# Nanobody substitutions against a GIY-YIG domain-containing protein from Katanobacteria

Target sequence: MYHVYLLKDDSSKLYLGYSRNLKLAMDQHLHGKIAATRRMNNPFLYYYESYDDEHIAKEREKDLKSYGQSYSDLLKRIQLHIV

Starting nanobody, numbered sequentially along the chain: QVQLQESGGGLVQAGGSLRLSCAASGRIGSTYSFGWFRQAPGTEREFVAAILREFEITYYADSVKGRFTISIDKAKNTVYLQMNSLKPEDTAVYYCAASPLPRPRTGYDYWGQGTQVTVSS

The predicted pose of the binder on its target:
């Protein structure tokens, strides 16, 4: 399985990531082993999507990392689902 | 919806161990988070530990890191808190909590009745 995910911290800072092993990735984030998220305050797994095809997952990651309409739509859906 | 029943609390000497259990019943989805919170008299309820059911991703308060271990039996939907090297300041009512969303420290929707843990000197 291939995962595209969001982390969120106490300051509502977000990080968009990709992993084949979410448990390992989260362990690395939480122990400060990932430079990109080391300054985040108490990051947690806020959202994830899982794919059985790596090409599809990488295209989704690329699309979301443009931080355009797809990213904005995703954030809105997460907020509506929570509420 | 979701019901939570804690068990395993009691009186223990400092340096001892206890294991708390939280049996969850009802509609438990893969994205559920489970947490342990505690409250001592005259204090606010505080976060202890959390686990995301699907991937068993764990989170701990700094005050318990290295001493407490949260785990889940997904087949039984039973969450455990293994508490080692207990200190008198761990004395509190411990609550199990659940949310359908990945929420390690806040925003839990369902709560158990609590179980008392008392650590004596």
């Amino acid at each position: 399985m291939y995962h595209v995910y969001l982390l969120k911290d106490d300051s509502s800072k977000l990080y968009l990531g990709y992993s084949r092993n979410l448990k390992l990735a989260m362990d690395q984030h939480l122990h400060g082993k990932i430079a990109a998220t080391r300054r985040m305050n108490n990051p947690f797994l806020y959202y994830y999507e899982s794919y059985d095809d790596e090409h599809i997952a990488k295209e989704r990651e690329k699309d979301l990392k443009s931080y355009g309409q797809s990213y904005s739509d995703l954030l809105k859906r997460i907020q509506l689902h929570i509420v | 919806q979701v019901q939570l029943q804690e068990s395993g609390g009691g009186l223990v000497q400092a340096g001892g161990s206890l294991r708390l259990s939280c049996a969850a019943s009802g509609r438990i989805g893969s994205t559920y988070s489970f947490g342990w919170f505690r409250q001592a008299p005259g204090t606010e309820r505080e976060f202890v530990a959390a686990i995301l059911r699907e991937f068993e991703i764990t989170y701990y308060a700094d005050s318990v890191k290295g001493r407490f271990t949260i785990s889940i039996d997904k087949a039984k939907n039973t969450v455990y808190l293994q508490m080692n090297s207990l200190k008198p300041e761990d004395t509190a009512v411990y609550y199990c909590a659940a949310s359908p969303l990945p929420r390690p420290r806040t925003g839990y929707d369902y709560w158990g009745q609590g179980t008392q843990v008392t650590v004596s000197s």

All structures and effects described here are computed predictions, not measurements.

## The CDR loops and target residues K23 and F44

The F55M/P104I mutant should bind far less tightly than the parent sequence. In the parent, binder F55 rests against target H3, L22 and Y48, and P104 against target F44. The mutant cannot be placed reliably, and the loss cannot be assigned to either substitution.

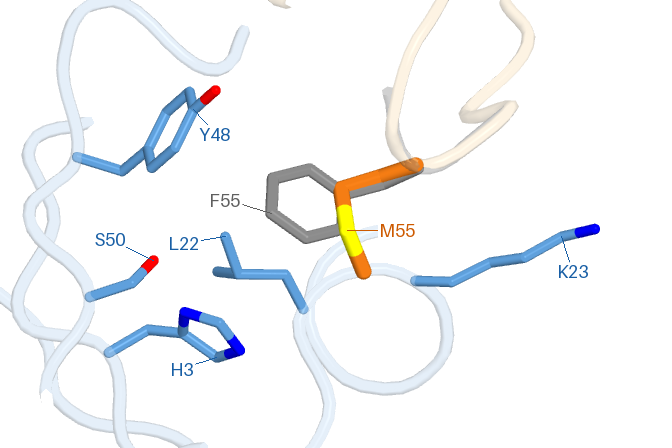
F55M overlaid on the parent pose near target H3, L22, K23, Y48 and S50, with the old side chain gray, the new one orange and target residues blue. Each close-up shows one of several predicted models, with close polar atoms joined by dashes; a bond that most other predictions lack is treated as absent in the text.

If Y32H is made in CDR1, binding is likely to be comparable. Neither ring makes lasting contact with the target, and the parent stays.

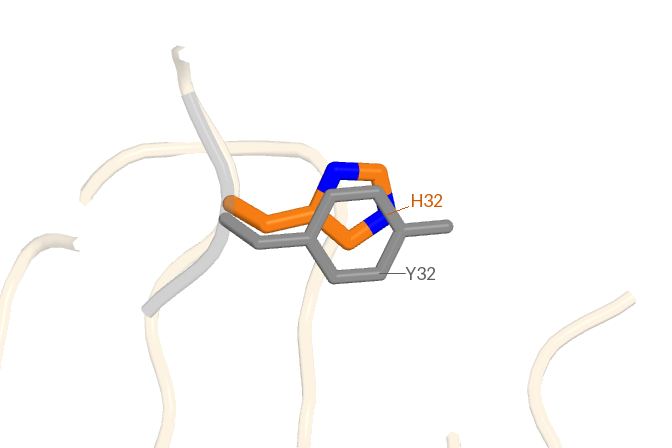
Y32H, with no target residue close enough to draw.

Following T58E, the nanobody is predicted to bind more strongly. The CDR2 threonine only grazes target L30, whereas glutamate forms a salt bridge with target K23, the likely source of the gain. Hydrogen bonds also appear from the binder's E56 backbone to K23 and from its R105 to target N42. T58E joins the parent sequence.

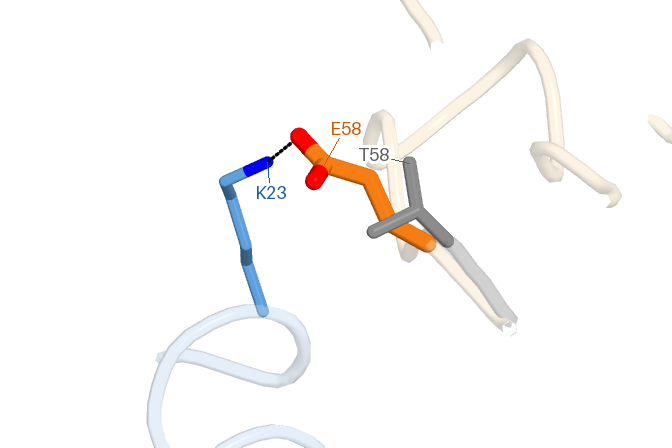
T58E beside target K23.

Against this new parent, E56Y/R105E ranks lower for predicted binding. Tyrosine 56 keeps the backbone hydrogen bond to target K23, but glutamate 105 loses arginine's hydrogen bond and packing with target N42, and binder R103 leaves target I82. This points toward position 105, though neither change is tested alone.

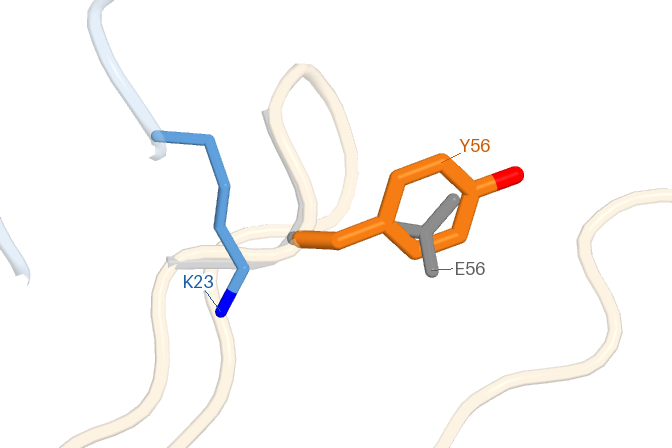
E56Y beside target K23.

## CDR2 against the target's M26 helix and L45 strand

The Y59M/R103W mutant should bind much less tightly. Binder Y59 lies against target M26, L30 and F44 and hydrogen-bonds to the L45 backbone, while R103 touches target I82. No dependable pose emerges. Methionine has neither ring nor hydroxyl, but the bulky tryptophan may share the blame.

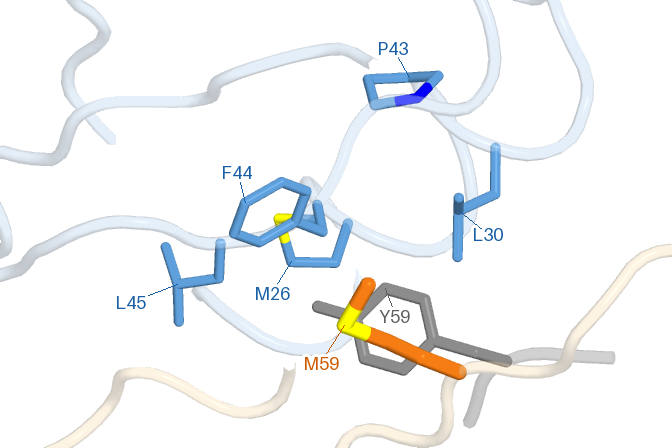
Y59M among target M26, L30, P43, F44 and L45.

If I57S is made, binding is likely to be far poorer. Binder I57 packs against M26 on a target helix, and with serine the complex is no longer modelled with confidence. A small polar side chain probably leaves this hydrophobic surface uncovered.

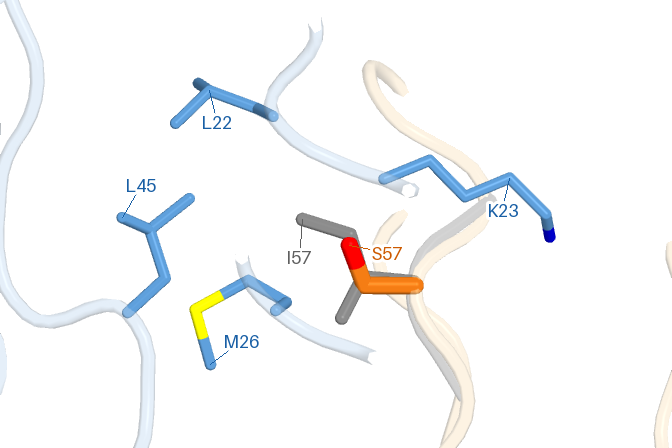
I57S overlaid on the parent pose near target L22, K23, M26 and L45.

Following I57D, predicted binding is much weaker, again without a settled pose. Although target K23 is nearby, the isoleucine's partner is M26, and burying a carboxylate against methionine would be costly.

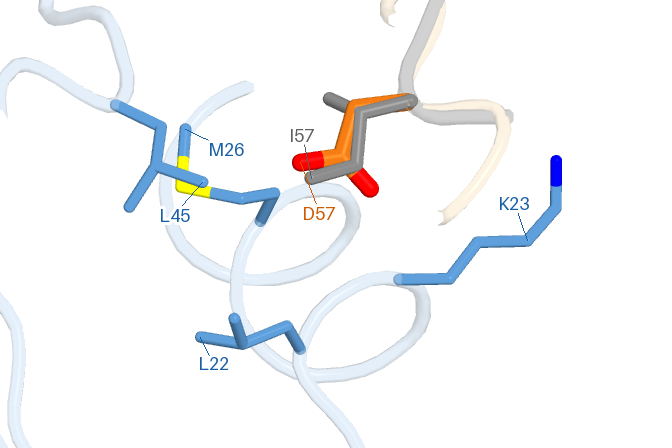
I57D overlaid on the parent pose near target L22, K23, M26 and L45.

Compared with the parent, E56Q/I57Y ranks far lower for predicted binding and has no reliable placement. Glutamine could in principle keep the backbone bond from position 56 to target K23. Suspicion therefore falls on tyrosine, which may be too large for isoleucine's place against target M26.

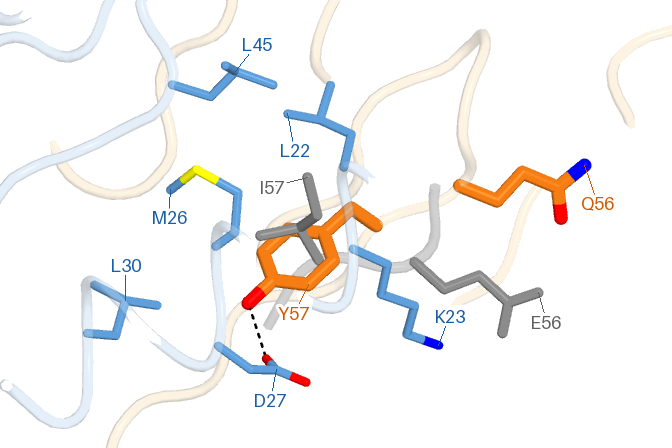
I57Y and E56Q near target L22, K23, M26, D27, L30 and L45.

The Y59W/R105Y mutant should bind far less tightly. It replaces both the tyrosine bonded to the target's L45 backbone and the arginine bonded to target N42, and its pose is uncertain. The new rings may be unable to reproduce those bonds, but their effects cannot be separated.

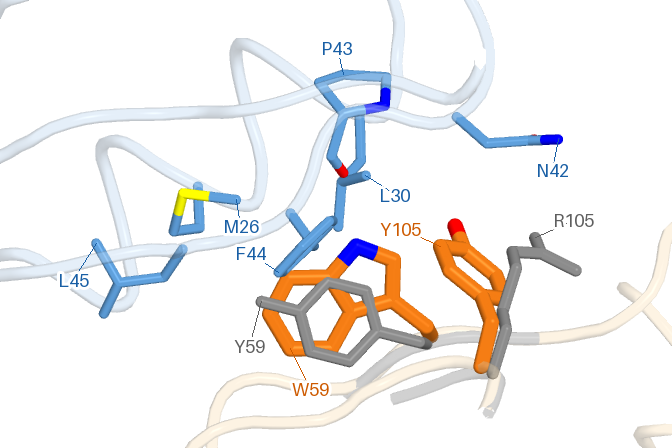
Y59W and R105Y overlaid on the parent pose near target M26, L30, N42, P43, F44 and L45.

If E56D and Y59T are made, binding is likely to be much poorer. Aspartate 56 retains the backbone bond to target K23, while threonine 59 keeps none of tyrosine's contacts, presumably because it is too short. The binder's E58 salt bridge and R105 hydrogen bond also disappear, and its L101 shifts from target I82 to H81.

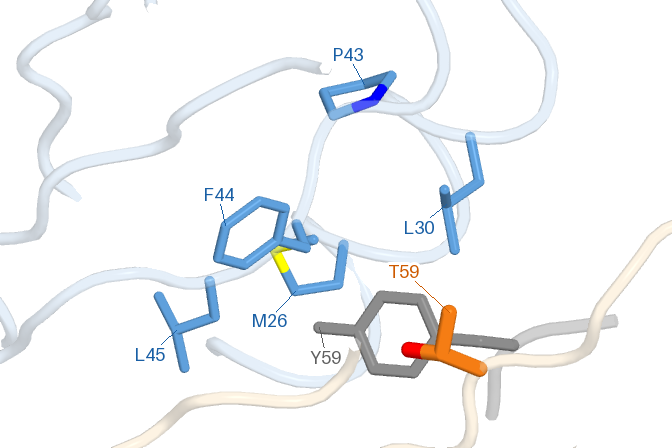
Y59T near target M26, L30, P43, F44 and L45.

## CDR3 between target N42 and I82

Following R103H and P104R, the nanobody is expected to bind more weakly. Arginine 104 keeps proline's contact with target F44 and adds packing and hydrogen bonds to target N42, including its backbone. However, histidine 103 lets go of target I82, and the binder's E58 salt bridge is lost. The new bonds apparently do not compensate.

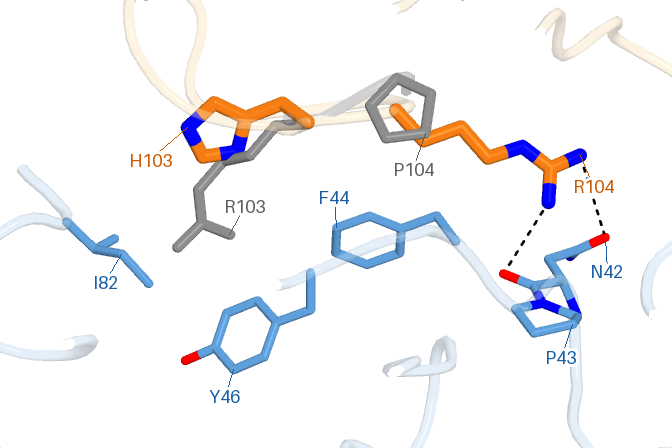
P104R and R103H near target N42, P43, F44, Y46 and I82.

Set beside the parent, L101K/P104V ranks about equally for predicted binding. Valine takes over proline's packing on target F44. Lysine trades leucine's contact with target I82 for packing on H81 and a hydrogen bond to its backbone, perhaps offsetting the loss of the binder's E58 salt bridge and R103 contact with I82. Neither substitution is kept.

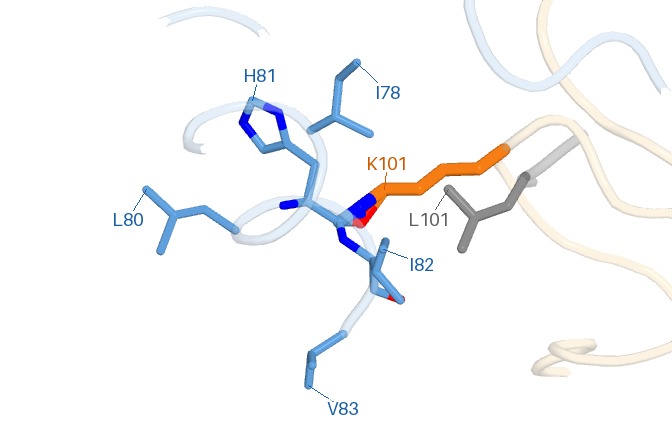
L101K near target I78, L80, H81, I82 and V83.

## The loops over the target strand from F44 to Y48

The L52N mutant should bind more tightly. The CDR2 leucine only brushes target L45, and asparagine makes no persistent contact, so the benefit looks indirect. Binder F55 and I57 now reach L45 and P102 reaches target F44, while Y59 leaves target M26 and R103 leaves I82. The loops may be settling closer to the strand. L52N is carried forward alongside T58E.

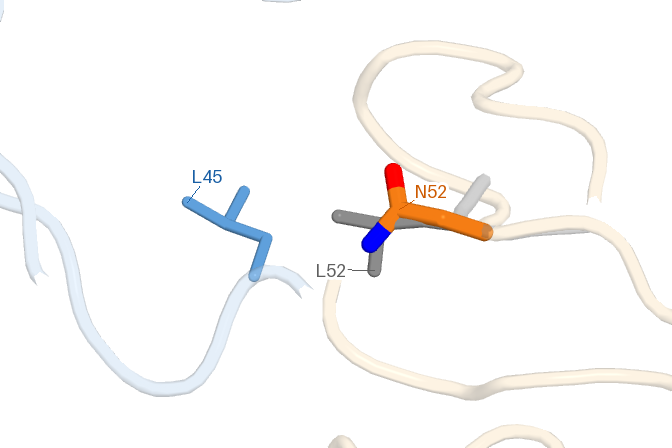
L52N beside target L45.

If E54R is made, binding is likely to be comparable to the updated parent. Glutamate 54 hardly touches target Y48, whereas arginine packs against it and forms a hydrogen bond. The contacts do not explain why this brings no gain, and E54 stays.

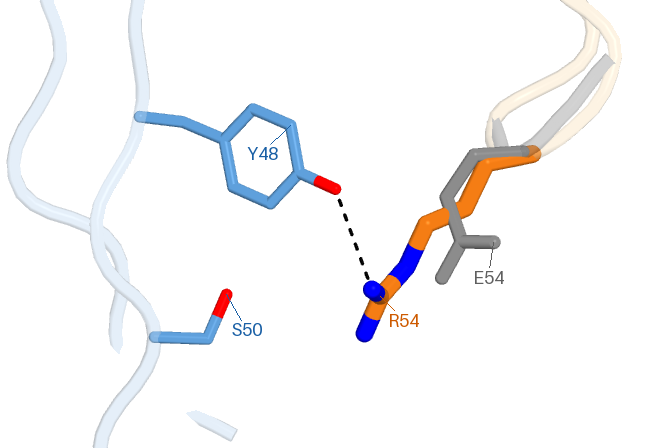
E54R near target Y48 and S50.

Following Y59F and P104A, predicted binding is far weaker, and no trustworthy pose remains. Phenylalanine keeps the ring that covers target L30 and F44 but lacks the hydroxyl that presumably bonds to the L45 backbone. Alanine offers F44 less surface than proline and may loosen CDR3. Either change could be responsible.

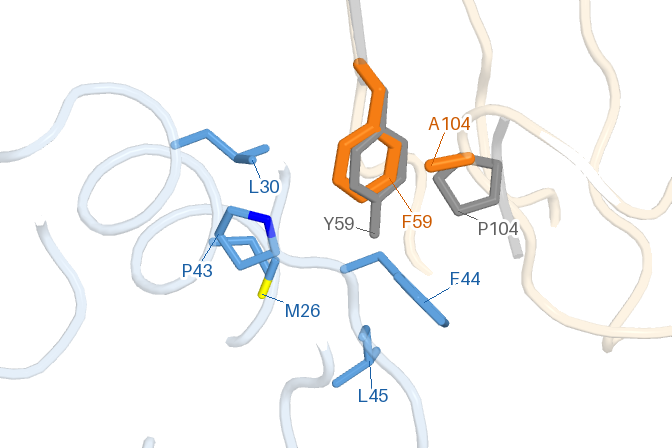
Y59F and P104A overlaid on the parent pose near target M26, L30, P43, F44 and L45.

Relative to the parent, I57L ranks far lower for predicted binding. Leucine still touches target M26 and L45 and adds K23, but its neighbours rearrange. Binder F55 loses L45, the E58 salt bridge breaks, P102 moves from target F44 to L45, and L101 picks up target H81. Position 57 seems to need isoleucine's shape as well as its hydrophobicity.

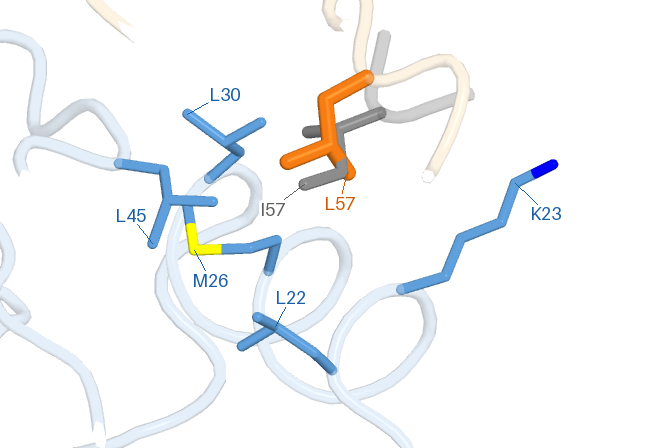
I57L among target L22, K23, M26, L30 and L45.

The T31D/G107N mutant should bind more tightly. In CDR1, threonine 31 only skims target Y48, while aspartate packs against it and forms a hydrogen bond, a natural pairing of carboxylate and tyrosine hydroxyl. Position 107 has no stable target contact before or after. T31D is the more visible explanation, but G107N could act through CDR3 conformation. Both enter the parent sequence.

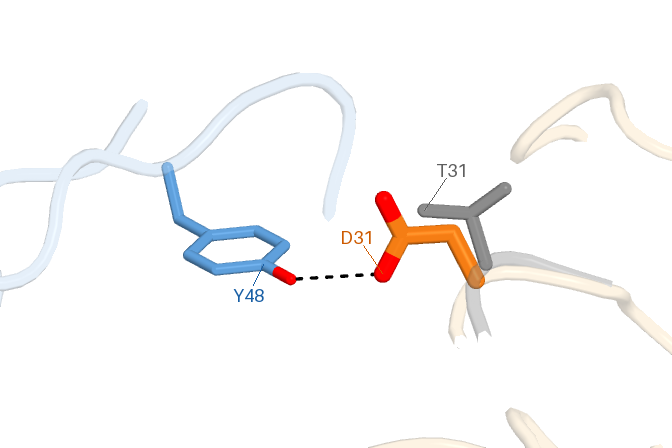
T31D beside target Y48.

If R103F is made, binding is likely to be much poorer. Binder R103 now packs on target F44 with its positive charge near target K8. Phenylalanine removes that repulsion and touches F44, Y46 and I82, but binder P102 loses F44 and Y46, and F55 loses target L45. The ring may displace more useful packing than it supplies, and R103 stays.

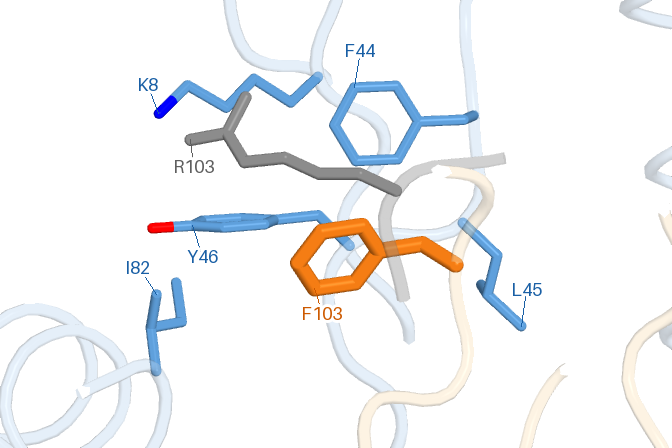
R103F near target K8, F44, L45, Y46 and I82.

## The whole interface

The best design carries T31D, L52N, T58E and G107N. It has a confidently modelled interface and is predicted to bind far better than the starting nanobody.

Final sequence: QVQLQESGGGLVQAGGSLRLSCAASGRIGSDYSFGWFRQAPGTEREFVAAINREFEIEYYADSVKGRFTISIDKAKNTVYLQMNSLKPEDTAVYYCAASPLPRPRTNYDYWGQGTQVTVSS

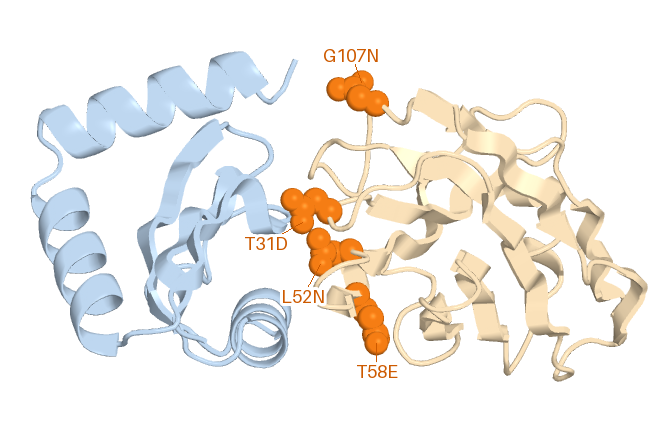
The final complex, with the target pale blue, the binder pale orange and side chains that differ from the start as orange spheres.

The predictions favor a closely fitted hydrophobic centre in CDR2. Binder F55 covers target H3, L22, L45 and Y48, isoleucine 57 fits against M26 and L45, and tyrosine 59 covers L30 and F44 while bonding to the L45 backbone. The case for isoleucine is firmest, since serine, aspartate and leucine each cause a large predicted loss alone. Replacements of F55 and Y59 also fare badly, but are tested only in pairs.

Around this centre, the models favor glutamate at 58 for target K23, asparagine at 52, and aspartate at 31 for target Y48, together with N107. In CDR3, L101, P102, R103 and P104 cover target F44, Y46 and I82 between them, and arginine 105 bonds to target N42. The predictions argue against reshaping position 57, shortening 59, reversing the charge at 105 or putting an aromatic ring at 103. They give little reason to add a contact that disturbs the packing of its neighbours.